# A nanobody on the helices of a DUF6664 protein

The surface we are looking at is mostly helical, with hydrophobic side chains set among charged ones. It belongs to a DUF6664 domain-containing protein from Eubacteriales, and our binder is a 122-residue nanobody.

The target: MAKDLSFSTFLDEYDTDFFDYLSKTSTACHSETRYKELTEKIKTLYEQYPNVRKVLDVDRPCELSAEECTALSEVLKCKNEIANLELKEVYFKGCIDCVSYLKKLSIL

The starting binder: QVQLQESGGGLVQPGGSLRLSCAASGFPIEDSTMSWVRQAPGEGREWVSDIGPVLGSKYYADSVKGRFTIARDNVKNTLYLLMDSLKSDDTAVYYCARRVELYSLGESRTYWGQGTQVTVSS

The two are predicted to dock like this:
Amino acid sequence: MAKDLSFSTFLDEYDTDFFDYLSKTSTACHSETRYKELTEKIKTLYEQYPNVRKVLDVDRPCELSAEECTALSEVLKCKNEIANLELKEVYFKGCIDCVSYLKKLSIL
Amino acid sequence: QVQLQESGGGLVQPGGSLRLSCAASGFPIEDSTMSWVRQAPGEGREWVSDIGPVLGSKYYADSVKGRFTIARDNVKNTLYLLMDSLKSDDTAVYYCARRVELYSLGESRTYWGQGTQVTVSS
Repeated sequence: MAKDLSFSTFLDEYDTDFFDYLSKTSTACHSETRYKELTEKIKTLYEQYPNVRKVLDVDRPCELSAEECTALSEVLKCKNEIANLELKEVYFKGCIDCVSYLKKLSIL
Repeated sequence: QVQLQESGGGLVQPGGSLRLSCAASGFPIEDSTMSWVRQAPGEGREWVSDIGPVLGSKYYADSVKGRFTIARDNVKNTLYLLMDSLKSDDTAVYYCARRVELYSLGESRTYWGQGTQVTVSS
């Protein structure tokens, strides 16, 4: 490992700032059309099925009907797809950071 | 550093109105879900309202729906709660909260302000 490296990556912030690093990195996906579609779908499902929101986001236990359980499944599918959009941004940030790191080491 | 500073609380008569403000620093307010949560004396915290990131989807507890309005000003980086038709049951400390969710980690963090007292009494 090269001496005197001053380079900030998510590894340098892992213990304290890992969540913050990732949240800042992933905000780029918030402007994507698909992200907006998914968040609007969740909004619509929460408006139609408020108990689903209470269980998932307000952390209040309640009984759900079969129809509400179907809506819960759809919300979870939307949230999972949003997670994939976030991961895509994190992946590309890692690629960019790697280029900068290799340049500092004079490999590139 | 994330900081949330509430203001605008006070004493009002039933049927009155108040506007609570929460000045945010350290992050753009539109990047996170922002919330109002209240706590009456001797009770647990009660969720009041959310405004979501970017699109600003608004949600309200049944107990305040139609009477309270959540809003944000992205230029001033400030969250608002406009309270109308106040009742004695609305007496509580009102907290501003920022909820940051990372779906990829299945994790969230909540950052709290210090609270502002709202008292509704005749």

Every structure and binding verdict here comes from computation, with nothing measured. Numbering is sequential along each chain, without an antibody scheme.

Initially, the binder's CDR3 loop spans target Phe19 to Glu86, while CDR2 meets target His30, Lys43 and Arg53. Each variant is made from the best design so far, the incumbent, and compared with it.

## CDR2 and the middle of CDR3

After V54F and Y103N, we expect a large loss in affinity. In the incumbent, Val54 rests against target His30, and Tyr103 lies along target Lys79, Ile82, Ala83 and Glu86. The variant cannot be placed reliably, so we cannot say which edit hurts.

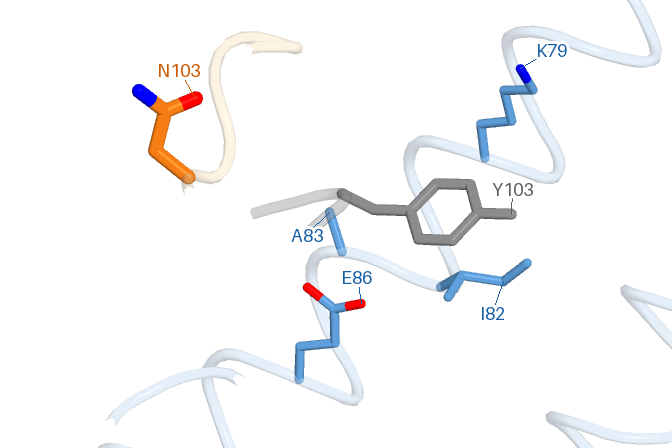
Y103N laid onto the earlier pose, with the old side chain gray, the new one orange, and target Lys79, Ile82, Ala83 and Glu86 blue. The close-ups each come from a single predicted structure, whose polar contacts are dashed; the text counts only contacts that most of the models share.

With Y103D and S108W, predicted binding deteriorates sharply. No trustworthy pose emerges. An acid near target Glu86 may be repelled, or tryptophan may crowd target Phe19, which the serine only grazes.

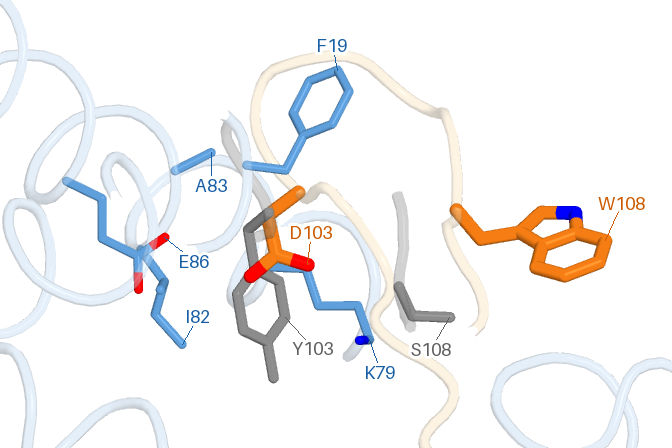
Y103D and S108W with target Phe19, Lys79, Ile82, Ala83 and Glu86.

V54T comes out neutral in the prediction. The more polar threonine lets go of target His30. Binder Leu102 also leaves target Ser23, while binder Tyr59 gains a hydrogen bond to target Glu40, perhaps compensating.

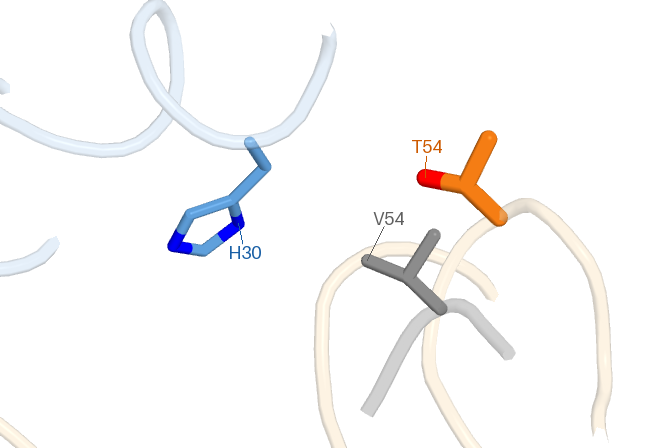
V54T beside target His30.

The computed call for Y59S with L102S is little change. Binder position 59 gives up packing against target Lys43 and Arg53, and position 102 keeps target Phe19 but loses Leu22 and Ser23. Binder Leu105 now reaches Phe19, though that hardly explains such tolerance.

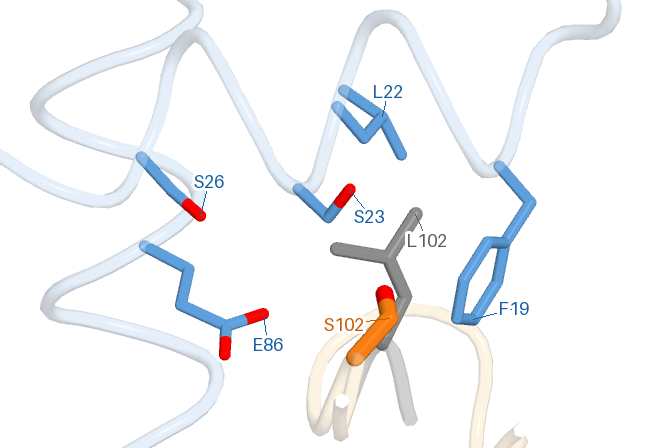
L102S among target Phe19, Leu22 and Ser23.

## The flanks of CDR3 and the side of CDR2

There is reason to expect that Y59D with R109F makes binding much weaker. The tyrosine against target Lys43 and Arg53 goes, as does the arginine against target Phe19. Without a dependable pose, the cause stays open.

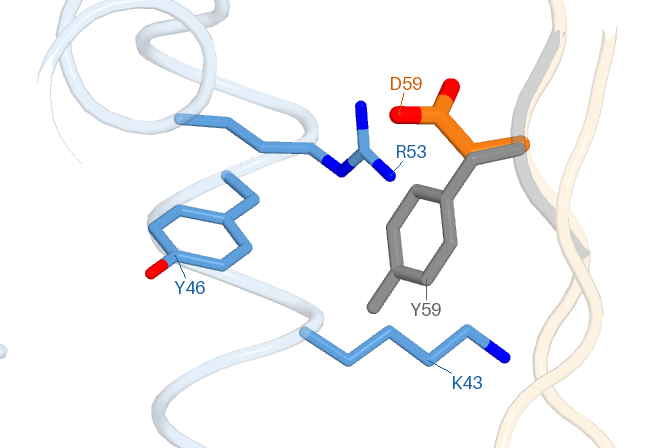
Y59D laid onto the earlier pose, with target Lys43, Tyr46 and Arg53.

After R99K and Y111N, predicted affinity stays level with the incumbent's. The binder loses hydrogen bonds from Arg99 to the backbone of target Asp57 and from Tyr111 to target Asp20. Such bonds may be worth little when water can replace them.

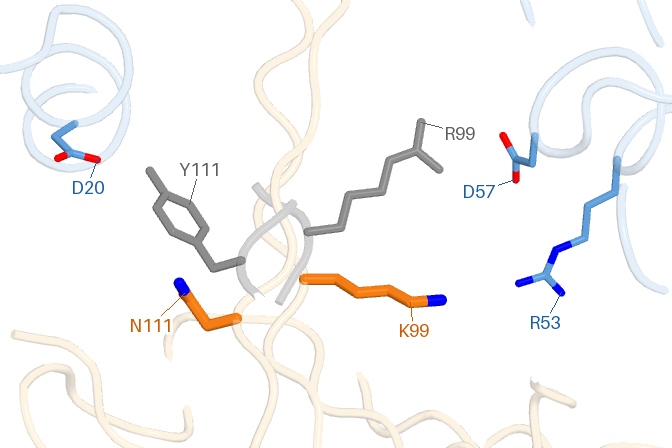
R99K and Y111N with target Asp20, Arg53 and Asp57.

With S108P and R109G, modelled binding deteriorates badly. Both original residues sit by target Phe19, and the variant's placement is uncertain. Proline restricts the backbone while glycine loosens it and removes a side chain, so loop shape may suffer along with packing.

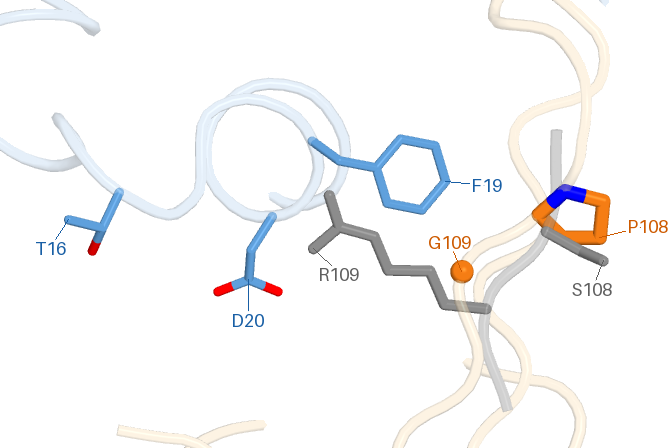
S108P and R109G near target Thr16, Phe19 and Asp20.

S57R with R109E is predicted to be unfavorable. We have no firm pose, but either edit could bring like charges together: binder Arg57 near target Lys43, or binder Glu109 near target Asp20. The starting design is still our incumbent.

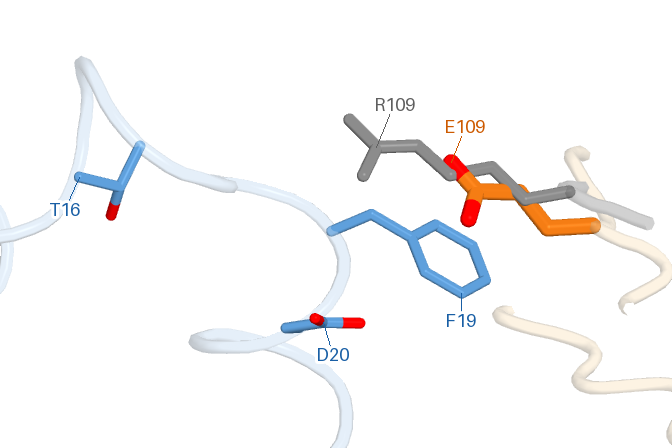
R109E near target Thr16, Phe19 and Asp20.

## Around target His30 and the Glu86 helix

The computed call for V54M with R99H is a gain. The longer, flexible methionine reaches target Ser31 as well as His30, while histidine drops the hydrogen bond to target Asp57. Extra packing is a plausible reason, but neither edit is tested alone. Both carry forward into the new incumbent.

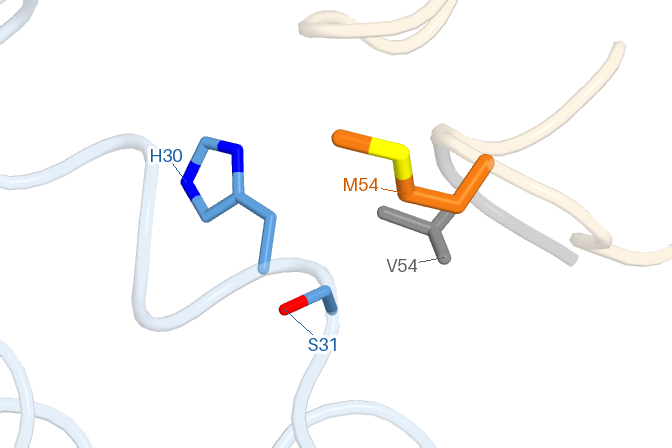
V54M with target His30 and Ser31, the old binder laid onto the new pose.

We have reason to expect weaker binding from Y103P. Proline still touches target Lys79, Ile82 and Ala83, but loses both the packing and the backbone hydrogen bond with Glu86, consistent with its small ring and missing amide hydrogen. Binder Met54 also leaves target His30, and a new salt bridge from binder Glu101 to target Lys79 apparently cannot compensate.

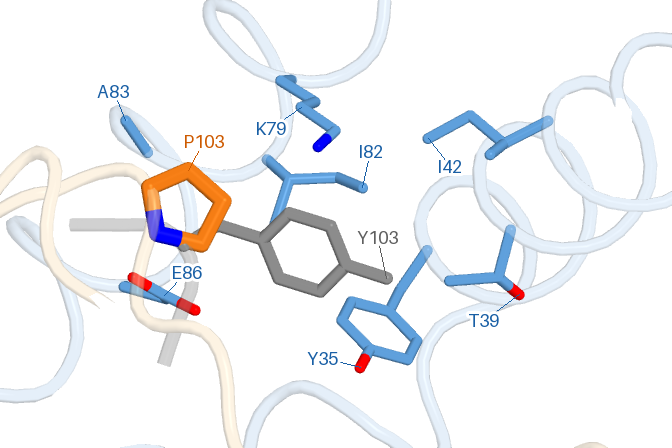
Y103P facing target Lys79, Ile82, Ala83 and Glu86.

After Y103L, the binder is predicted to lose affinity. Leucine keeps the backbone bond to target Glu86 but no longer packs against that residue. Since contacts with target Arg53 and Lys43 are gained elsewhere, the missing aromatic bulk is a likely cause.

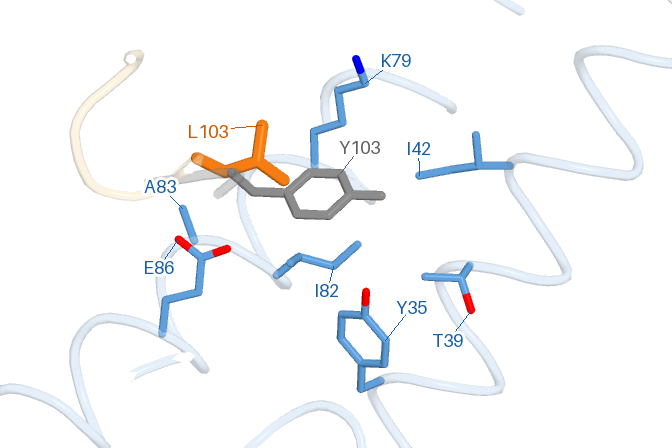
Y103L facing target Lys79, Ile82, Ala83 and Glu86.

With D31I and L105I, computed binding deteriorates. Binder Ile31 stays against target Thr27 but lacks the backbone hydrogen bond to His30, which binder Met54 also leaves. Binder Ile105, branched closer to the backbone than leucine, keeps target Leu22 but loses Phe19. Either site could be responsible.

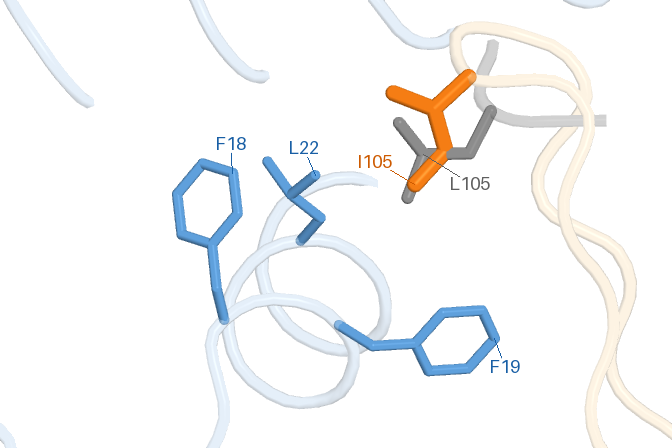
L105I beside target Phe18, Phe19 and Leu22.

Y59Q with S104V has essentially no predicted effect. Glutamine only brushes target Lys43 and Glu47. Valine gives up target Ala83 and serine's side-chain hydrogen bond to Glu86, yet keeps the backbone bond and packing against Glu86 and Leu87. The hydroxyl seems dispensable, and the incumbent stays.

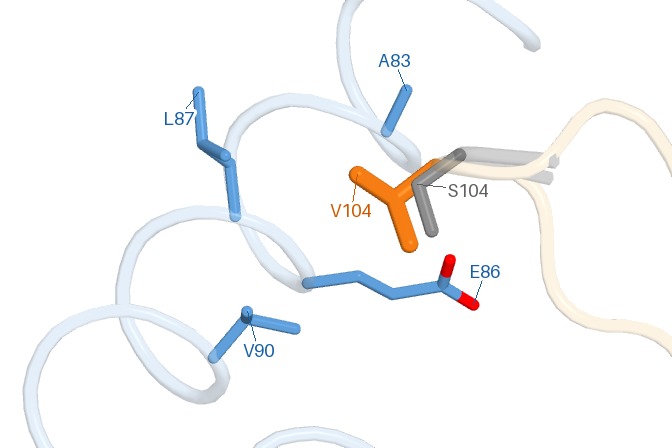
S104V with target Ala83, Glu86, Leu87 and Val90.

## The patches at target Phe19 and Lys43

The computed call for D31N with L102T is a large loss. The incumbent's Asp31 meets target Thr27 and His30, and its Leu102 covers target Phe19, Leu22 and Ser23. The variant has no reliable pose to explain the drop. Serine's earlier tolerance at 102 casts suspicion on D31N, but threonine's branching could also matter.

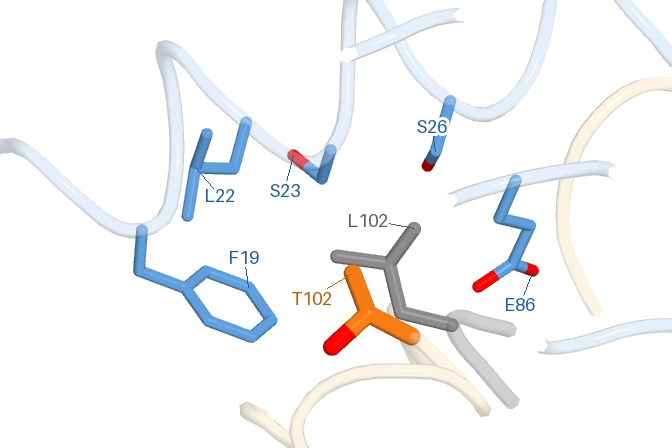
L102T among target Phe19, Leu22 and Ser23.

There is reason to expect that S57N with E101H weakens binding. Binder position 57 trades a hydrogen bond to target Glu40 for packing against Lys43, while position 101 remains marginal near target Glu86. Binder Arg109 also loses its salt bridge to target Asp20, so lost polar contacts may be the cost.

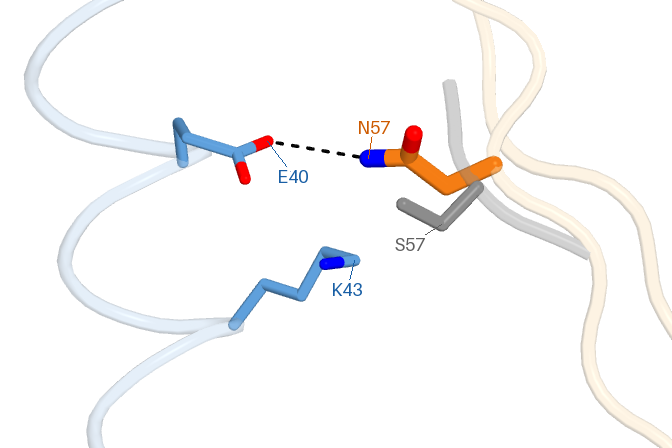
S57N with target Glu40 and Lys43, the old binder laid onto the new pose.

After Y59E and R109Y, predicted affinity falls far below the incumbent's. There, Tyr59 leans on target Lys43, while Arg109 covers target Phe19 and forms salt bridges with Asp17 and Asp20. Tyrosine cannot supply that charge, though with paired edits and an unresolved pose, blaming it is an inference.

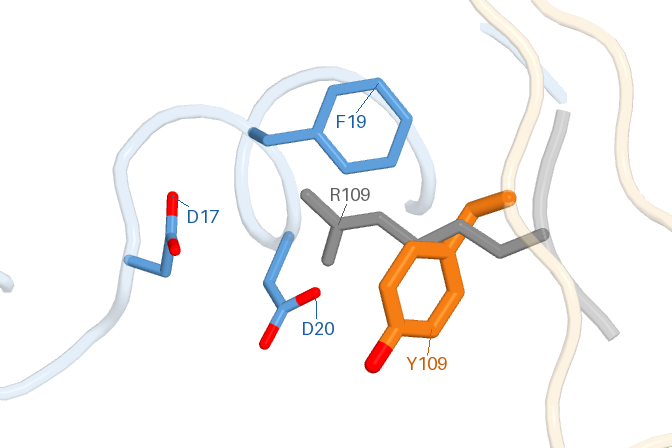
R109Y beside target Asp17, Phe19 and Asp20.

## Toward target Leu87 and Asp57

With Y103P and S104F, modelled binding improves. Proline retains only target Ala83, and the hydrogen bonds to Glu86 go, but phenylalanine spreads over target Glu86, Leu87 and, newly, Val90. Elsewhere, binder Asp31 gains hydrogen bonds to target Thr27 and His30, while binder Arg109 loses its bridge to target Asp20. Because Y103P alone fares worse on the same incumbent, S104F makes the difference here, probably by burying hydrophobic surface. Both edits carry forward.

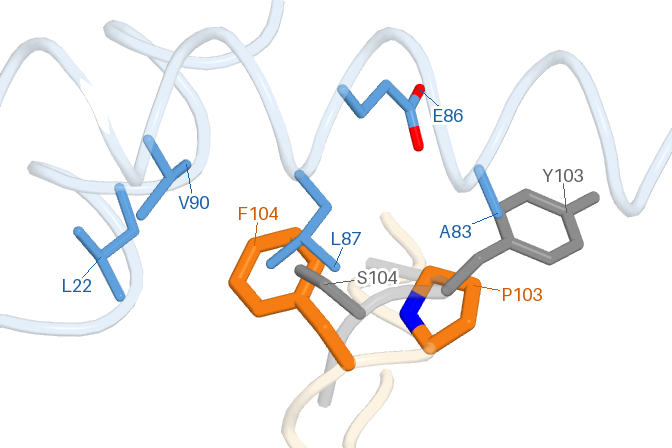
Y103P and S104F with target Ala83, Glu86, Leu87 and Val90, the old binder laid onto the new pose.

G52R is predicted to be favorable. Where glycine makes no lasting contact, arginine forms a salt bridge with target Asp57, and binder Arg109 regains target Asp20. These gains seem to outweigh the nearby positive charge of target Arg53 and its lost contacts with binder Trp47 and Asp50. The edit joins the incumbent.

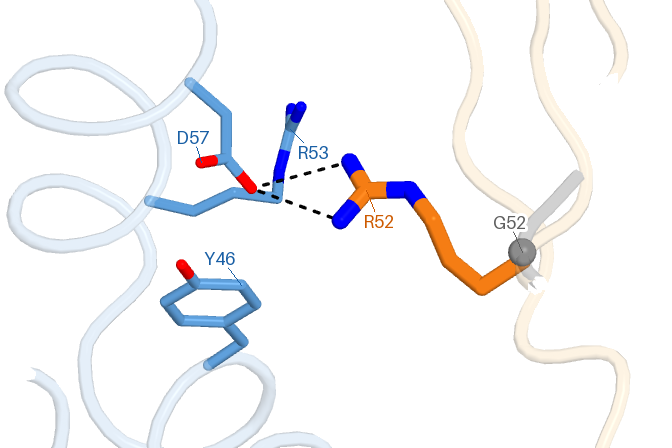
G52R with target Tyr46, Arg53 and Asp57.

The computed call for R52S with Y59W is no real change. Serine gives up the bridge to target Asp57, while tryptophan keeps target Tyr46 and Arg53 and adds Glu47. Binder Asp50 pairs with Arg53 again, so gains and losses may cancel. Neither edit is kept.

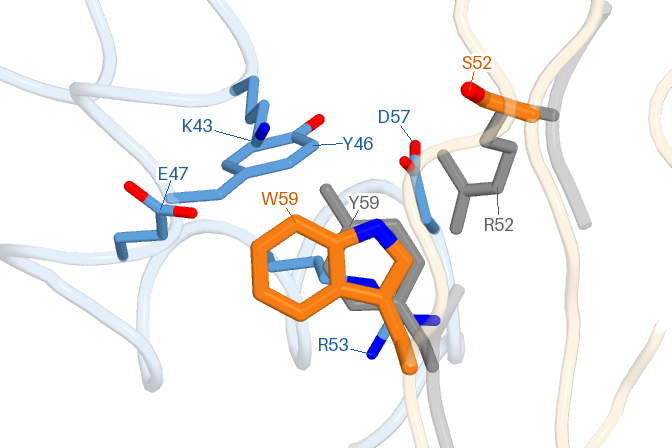
R52S and Y59W with target Tyr46, Glu47, Arg53 and Asp57.

## The whole interface

Our best design carries G52R, V54M, R99H, Y103P and S104F. It is predicted to bind far better than the start, with a confidently modelled interface.

Its sequence: QVQLQESGGGLVQPGGSLRLSCAASGFPIEDSTMSWVRQAPGEGREWVSDIRPMLGSKYYADSVKGRFTIARDNVKNTLYLLMDSLKSDDTAVYYCARHVELPFLGESRTYWGQGTQVTVSS

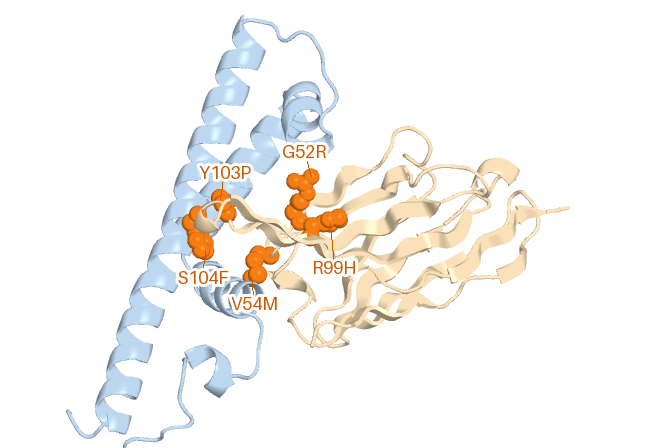
The final complex, target pale blue and binder pale orange, with side chains that differ from the start as orange spheres.

So what does this target want? The predictions favor a hydrophobic CDR3, with Phe104 against target Leu87 and Val90, and binder Val100, Leu102 and Leu105 over the patch at target Phe19 and Leu22. Binder Met54 offers flexible packing at target His30 and Tyr35, though its own share is unproven.

Around that core, they favor matched polar partners: binder Asp31 at target His30, Arg109 at target Asp17 and Asp20, and Arg52 at target Asp57, although Ser52 with Trp59 does about as well. Binder positions 99 and 111 look more forgiving.

They discourage shrinking binder Tyr103 unless Phe104 accompanies the change. They also warn against replacing binder Asp31, Ser57 or Arg109, or putting an acid at 59, with the caution that we see each of those changes only alongside another edit.